User: The target is ribosomal RNA small subunit methyltransferase G from Chloroflexota: MDEINKNFHNQIKDLEISFDDQKFSNLYDYFVMIEKSSKEFNLTSLSGWNNISNELFTRSLRYIFFLKNYISNINYKFLDVGTGAGIPSIPIKIFYPEISLSLCEPSQKKCSFLEEVIKKLNLRNIKIENERAENLGQSIKRESYDFVLTRALAKLPVLAELTLPLVKVGGKVITAKGKFPKVELGESKYITELLGSKKTLVEKITIPKSLPTDHFIIWEKYKSTPVNFPRRNGIPNKRPIVSK

The starting design is a 94-residue minibinder: DGDIVVEITDKKTGDVIVATKRPGRDRFKFKSKDGNIDYTLRIEQDDDDAYAVYFDIYNKRSGNSSLYLWNLTPDDGDDDPNVETRMRRKGRRR

Predicted structure:
């Protein structure tokens, strides 16, 4: 175990996640693929192991705090909305390879990259939905996922409309923000209730202490989303439904 | 015609928080029995029978916090694994 591995190992220990050399090797191969593809197109603005592991990998593994009682159950279906380079869910998939994972990403170039990652790392029980969240939410996949994960997708009112239509009644949406989202919480009160959630949980996560604080926002789906949501492609972002 | 009462139980500690929302008072503060947790409850009326209830649990030892936001109506509640919440309108019984 060399110096580059030591810092990451300590972070994973702080998160109380099981570490082994094979998981690290897979994660490092994924890092190499991210850097190679970023030279060819706008996959991420980050470069270098320290930046990518801190911001994309360890911060993704923080999601496990909210999934650990569920993540070993093969019957749960996970969806990553706006997954981009596969964040947060590919690091999670590497550490928990048995989960059922779908990746929602509208960009063909990013989907082609994700296909290469799946193939190179021999990931199983994973598939790509090359589609916008709005269209997926009006498809047969509507309300079919137990967990919907996102990172850096949208402000909370828009995020609610892009995600809650995809989660089962009794399921959850989980996302993260760096700063406490005071204004966005107020703005999202009406739309979250409309879309079938009457409870928002915000959890502050400070570990590992070597990384910035995250605020995780969790919606639990109480009842079905009305059939006219999500609105058509682009409308949620262009004309968000907000509380005043 | 009765005031709104919100009762919240922190299932981890057994602490019970009870607040009565009156006009002009939206925010209520409590401490856990062992002094390690600060609770803040805020009750805002959005409509005649619609309330936004904010409940902040701040652990002073760890610096971690949890915030719950519910959209509730009278006689409504929520039984989360960590927190039980109940709202009722105070009766006019004599």
């Amino acid at each position: 175990m060399d110096e580059i591995n030591k810092n990451f190992h300590n972070q994973i220990k702080d998160l109380e996640i099981s570490f082994d050399d094979q998981k690290f090797s897979n994660l490092y191969d994924y890092f190499v693929m991210i850097e190679k593809s970023s030279k060819e197109f706008n996959l991420t603005s980050l470069s270098g192991w320290n930046n990518i592991s801190n911001e994309l990998f360890t911060r993704s593994l923080r999601y496990i705090f909210f999934l650990k009682n569920y993540i070993s159950n093969i019957n749960y279906k996970f969806l990553d909305v706006g997954t981009g380079a596969g964040i947060p869910s590919i690091p999670i998939k590497i550490f928990y390879p048995e989960i059922s994972l779908s990746l929602c990403e509208p960009s063909q170039k990013k989907c082609s990259f994700l296909e290469e990652v799946i193939k190179k790392l021999n990931l199983r029980n994973i598939k790509i939905e090359n589609e916008r969240a709005e269209n997926l939410g009006q498809s047969i996949k509507r309300e079919s996922y137990d967990f919907v994960l996102t990172r850096a997708l949208a402000k909370l009112p828009v995020l609610a409309e892009l995600t809650l239509p995809l989660v089962k009644v009794g399921g959850k949406v989980i996302t993260a923000k760096g700063k406490f989202p005071k204004v966005e919480l107020g703005e999202s009160k009406y739309i979250t209730e409309l879309l079938g959630s009457k409870k928002t949980l915000v959890e502050k996560i400070t570990i590992p202490k070597s990384l910035p604080t995250d605020h995780f926002i969790i919606w639990e789906k109480y009842k079905s989303t009305p059939v006219n949501f999500p609105r058509r492609n682009g409308i949620p972002n262009k004309r968000p439904i907000v509380s005043k | 015609d009765g005031d709104i009462v919100v009762e919240i139980t922190d299932k981890k500690t057994g602490d019970v928080i009870v607040a009565t929302k009156r006009p002009g008072r939206d925010r209520f503060k409590f401490k856990s029995k062992d002094g390690n947790i600060d609770y803040t409850l805020r009750i805002e009326q959005d409509d005649d029978d619609a309330y936004a209830v904010y409940f902040d649990i701040y652990n002073k030892r760890s610096g971690n916090s949890s915030l719950y936001l519910w959209n509730l109506t009278p006689d409504d509640g929520d039984d989360d694994p960590n927190v039980e919440t109940r709202m009722r309108r105070k009766g006019r019984r004599r």

Where do they meet?

Reply: All structures and binding effects here are computed predictions, not laboratory measurements. Binder strand 6 pairs with the target segment from K198 to K204, with binder S65, L67, L69 and N71 making backbone hydrogen bonds to target K204, V202, T200 and K198, respectively. Target F180 and a helix carrying L185, K189 and E193 lie alongside. The site is rich in lysine: binder E44 and D46 form salt bridges with target K189, D76 with target K198, and D78 and D80 with target K199.

Each candidate is compared with the working design, meaning the best so far.

User: What does L69F do?

Reply: Binder L69, in strand 6, rests against target K189 and pairs with the T200 backbone. With phenylalanine, predicted binding is far weaker, so leucine stays. The new residue keeps both interactions and also presses on target T200, while binder Y68 loses contact with target K199. The bulkier ring may disturb its neighbour's fit.

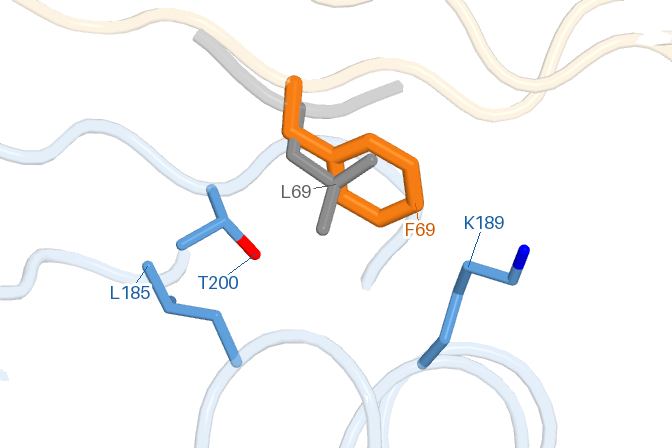
L69F is shown with the old side chain gray, the new one orange, and target L185, K189 and T200 blue. These views use one predicted model apiece and draw its polar contacts as dashes; the text goes by what most predictions agree on, which may be fewer bonds.

User: What about L72Q?

Reply: Binder L72, also in strand 6, has no consistent target contact. Predicted binding is about the same, and the substitution is not kept. Glutamine grazes target K198 and some packing appears elsewhere, but binder N71 loses its hydrogen bonds to the target and E44 its salt bridge. The gains and losses may cancel.

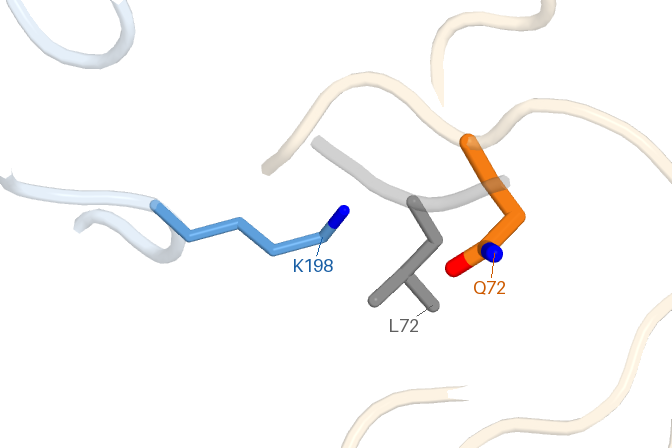
L72Q is shown with target K198.

User: And Y68W?

Reply: Binder Y68 lies against target K199 and L201. Tryptophan leaves predicted binding essentially unchanged, so tyrosine remains. It touches the same residues, suggesting that either aromatic ring can cover this surface, although binder S66 loses its hydrogen bond to target E203.

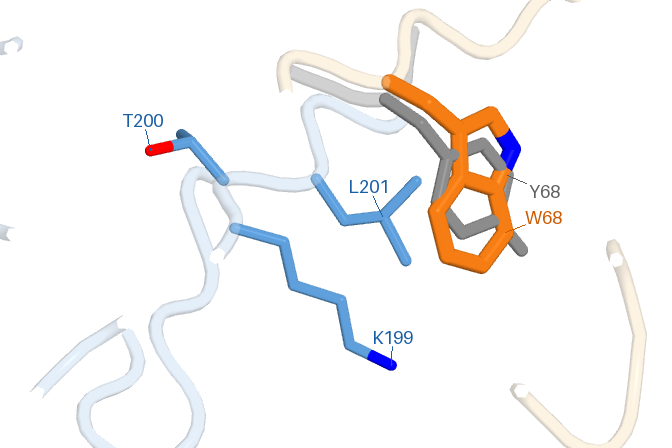
Y68W is shown with target K199, T200 and L201.

User: How does S65E fare?

Reply: Binder S65 meets target K204 through a backbone hydrogen bond. Predicted binding is stronger, and this candidate becomes the working design. Glutamate keeps that bond and adds packing against K204. Its longer side chain probably helps by lying along the lysine. The opposite charges may also suit each other, though no salt bridge appears.

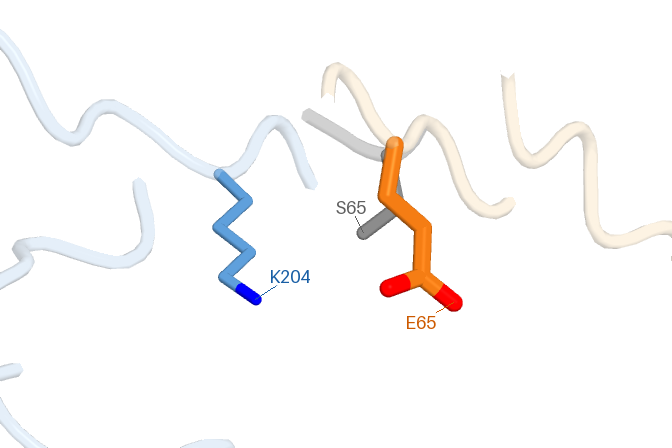
S65E is shown with target K204.

User: What happens with R92E?

Reply: Binder R92 sits in a loop with no lasting target contact. The charge reversal makes no appreciable difference to predicted binding and is left out. Glutamate does not engage the target either.

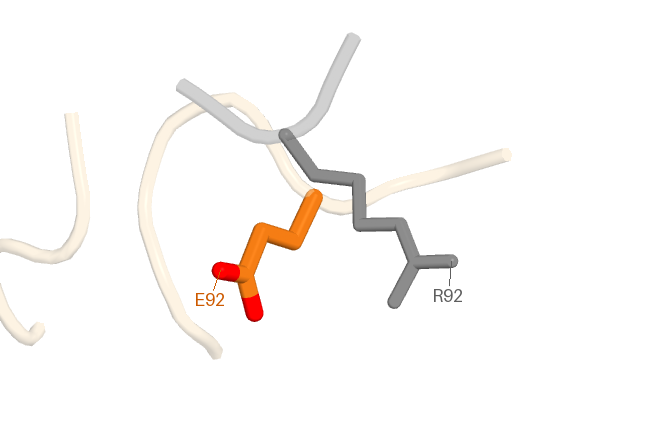
R92E is shown with no target residue close enough to draw.

User: What about Y68K?

Reply: The binder's Y68 ring covers target K199 and L201. Lysine makes predicted binding far weaker and is rejected. This candidate has no reliable placement on the target, so its contacts cannot be read. Plausibly, it loses a broad packing surface that tyrosine and tryptophan both supply, while bringing positive charge close to target K199.

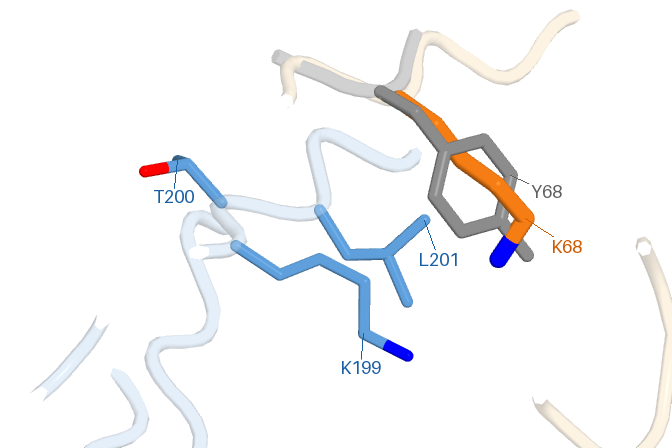
Y68K is shown with target K199, T200 and L201.

User: And L72E?

Reply: In the working design, binder L72 just brushes target K198. Predicted binding is weaker with glutamate, so leucine stays. A salt bridge to K198 forms, with extra packing elsewhere, but binder E65 and N71 lose their hydrogen bonds to the target backbone. The new charge pair seems to come at the expense of strand pairing.

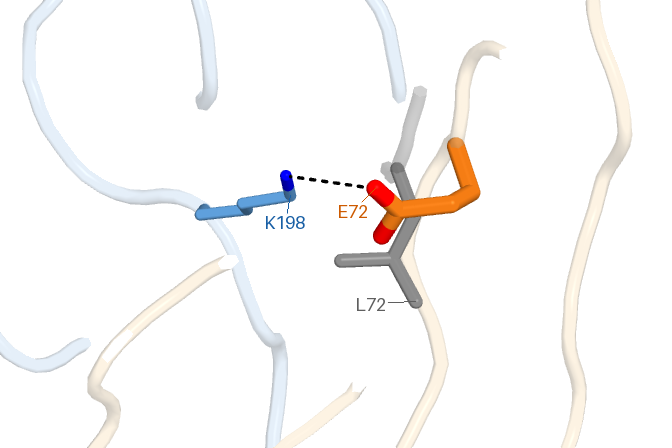
L72E is shown with target K198.

User: What does E44R do?

Reply: Binder E44, in strand 4, touches target K189 only lightly in the working design. This candidate has weaker predicted binding and is dropped. Arginine puts a positive charge near that lysine, probably replacing attraction with repulsion.

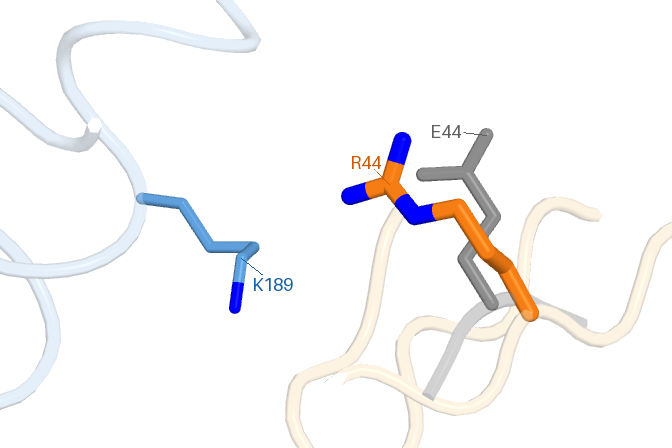
E44R is shown with target K189.

User: How about A52F?

Reply: Binder A52, in strand 5, makes marginal contact with target K189. Predicted binding holds about level, and alanine is retained. Phenylalanine settles against target K189 and Y190, while binder D46 trades its K189 salt bridge for a hydrogen bond and packing with Y190. Losing the charge pair may offset the added surface.

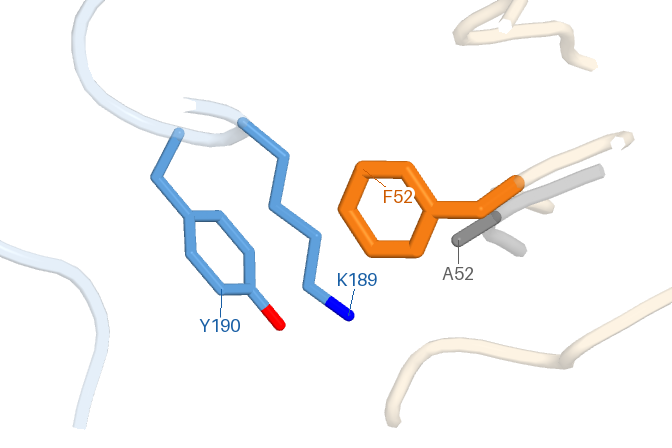
A52F is shown with target K189 and Y190.

User: What happens with L67E?

Reply: Binder L67 leans on target F180 and pairs with the V202 backbone. Predicted binding becomes far weaker, and the substitution is discarded. Glutamate preserves both interactions, so the contacts alone do not explain the result. One possibility is the cost of drawing a charged group out of water into a hydrophobic patch.

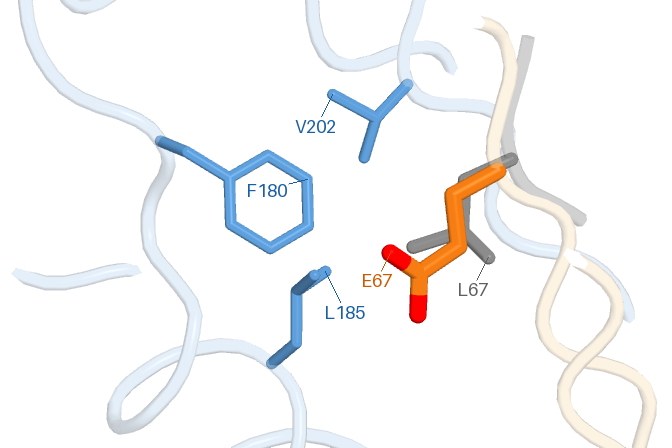
L67E is shown with target F180, L185 and V202.

User: And S66D?

Reply: Binder S66, in strand 6, hydrogen-bonds to target E203. Aspartate gives far weaker predicted binding, so serine stays. The new side chain touches E203 without that bond, and the two neighbouring negative charges probably repel.

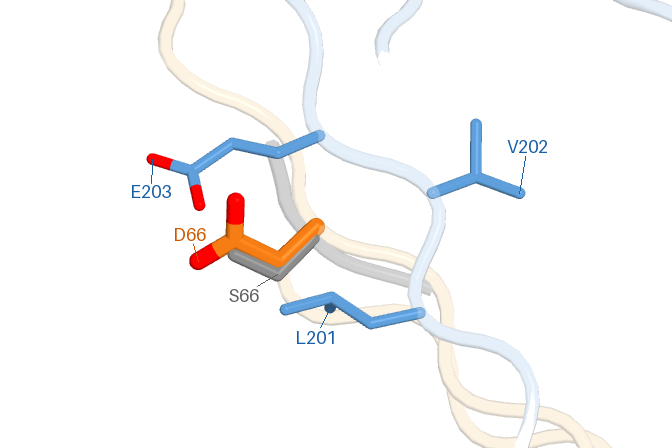
S66D is shown with target L201, V202 and E203.

User: What about W70D?

Reply: Binder W70, in strand 6, lies against target K199. Predicted binding is far weaker, and tryptophan is kept. No dependable arrangement of the complex emerges. Although aspartate could in principle attract a lysine, this position may depend on a large ring covering the lysine's hydrocarbon stem. Aspartate also tends to be unfavorable in strands.

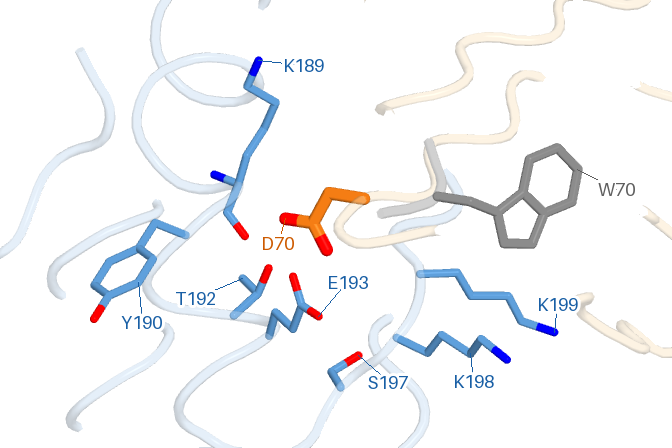
W70D is laid onto the earlier design's pose, with target residues including K189, E193, K198 and K199.

User: How does S66N fare?

Reply: This replaces the binder serine that hydrogen-bonds to target E203. The result is weaker predicted binding, and the working design stands. Asparagine touches E203 but does not reproduce the bond. That loss may explain why both replacements suffer, with charge repulsion adding to aspartate's larger penalty.

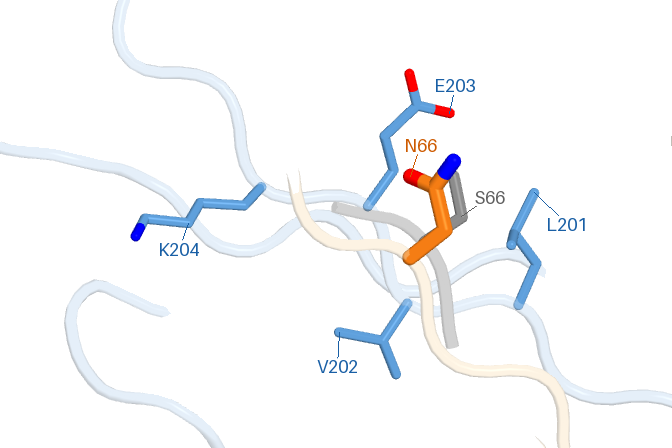
S66N is shown with target L201, V202, E203 and K204.

User: What does Y68W do with S65E present?

Reply: Binder Y68 still rests on target K199 and L201. Again predicted binding is about unchanged, and tyrosine stays. Tryptophan keeps those contacts, and its extra area apparently adds little.

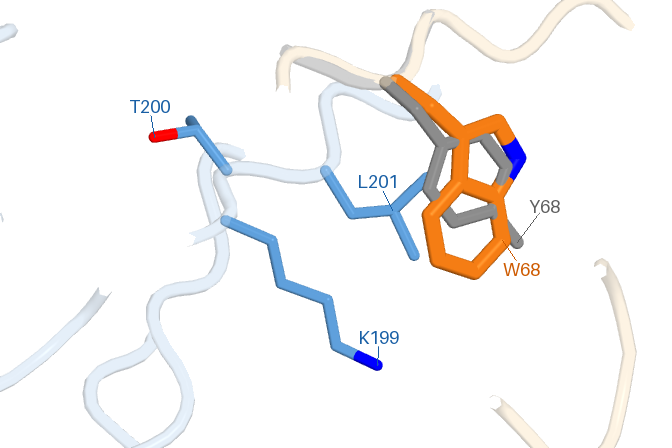
Y68W is shown beside target K199, T200 and L201.

User: And L67T?

Reply: Binder L67 contacts target F180 and the backbone of V202. With threonine, predicted binding is stronger, so L67T joins S65E in the working design. Both interactions persist, and binder L69 now reaches target L185. Threonine is small, uncharged and well suited to strands, so it may let this face settle into place without the burial cost suspected for glutamate.

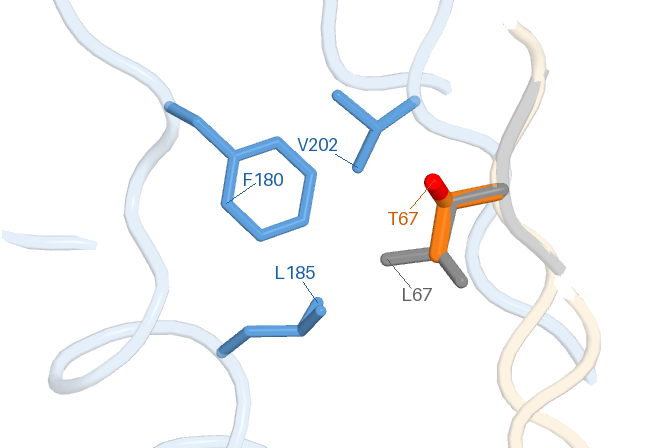
L67T is shown with target F180, L185 and V202.

User: What about G2D?

Reply: Binder G2 is in a loop at the start of the chain, without a regular target partner. Predicted binding stays much the same, and glycine remains. Aspartate finds no partner either, so its charge probably has little to act on.

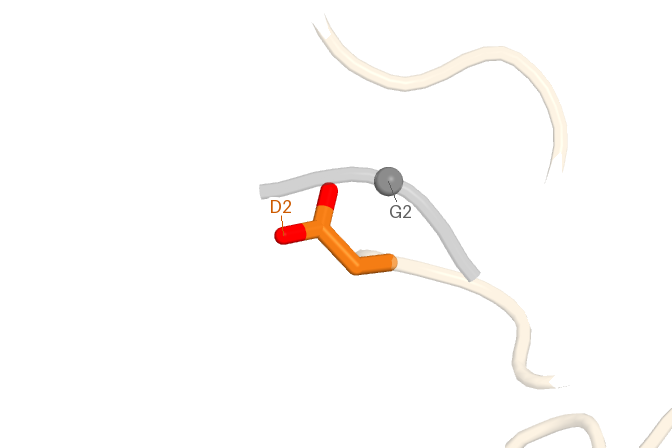
G2D is shown with no target residue near enough to draw.

User: What happens with D48P?

Reply: Binder D48 is a loop residue with no stable target contact. There is no clear change in predicted binding, and proline is not adopted. It adds no contact, and the loop appears to tolerate its restricted backbone.

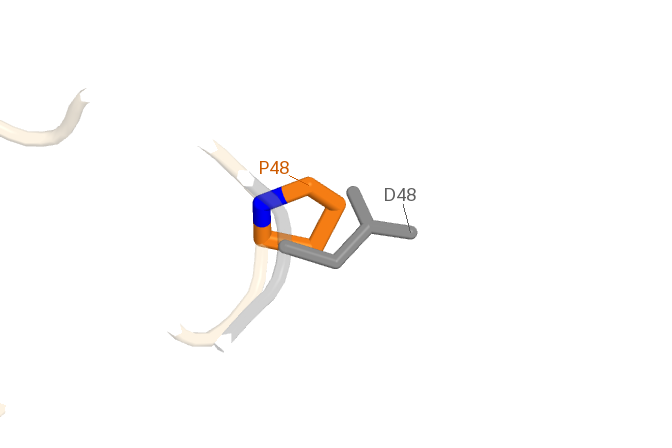
D48P is shown with no target residue within drawing range.

User: How about R86S?

Reply: Binder R86, in strand 8, does not consistently touch the target. Predicted binding is similar with serine, so arginine stays. Serine is likewise uninvolved, which probably explains the indifference.

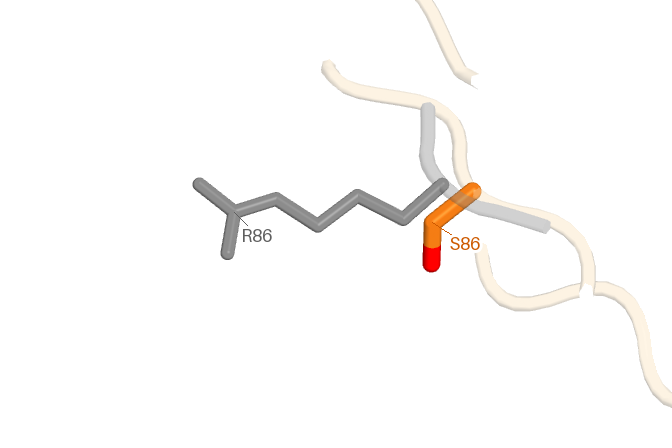
R86S is shown with no target residue close enough to include.

User: Which design comes out best overall?

Reply: It carries S65E and L67T: DGDIVVEITDKKTGDVIVATKRPGRDRFKFKSKDGNIDYTLRIEQDDDDAYAVYFDIYNKRSGNESTYLWNLTPDDGDDDPNVETRMRRKGRRR

Its predicted binding is stronger than the starting design's, and its interface is modelled with confidence.

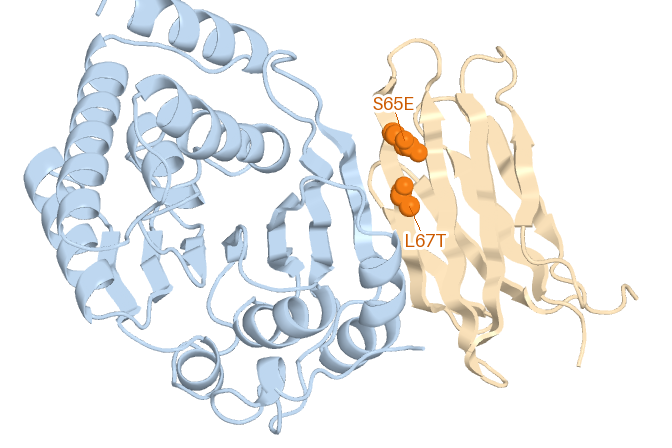
The whole final complex is shown with the target pale blue, the binder pale orange, and the S65E and L67T side chains as orange spheres.

User: What does this target want from a binder?

Reply: The predictions favor a strand that pairs with target K198 to K204 through the backbone of binder positions 65, 67, 69 and 71. Among the side chains tried, they prefer glutamate at 65 along target K204, compact threonine at 67 beside target F180, and leucine at 69 against target L185. Binder N71, never varied, also contacts the target helix at K189 and E193.

On the strand's other face, they favor serine at 66 to hydrogen-bond with target E203, tyrosine or tryptophan at 68 over target K199 and L201, and tryptophan at 70 against K199. Around the strand, acidic binder residues E44, D46, D76, D78 and D80 meet target K189, K198 and K199, though only E44 is probed by a substitution.

The predictions argue against positive charge at binder positions 44 and 68, acids at 66, 67 and 70, asparagine at 66, a bulky ring at 69, and a salt bridge from 72 that costs backbone pairing. The substitutions away from the interface leave predicted binding about where it is.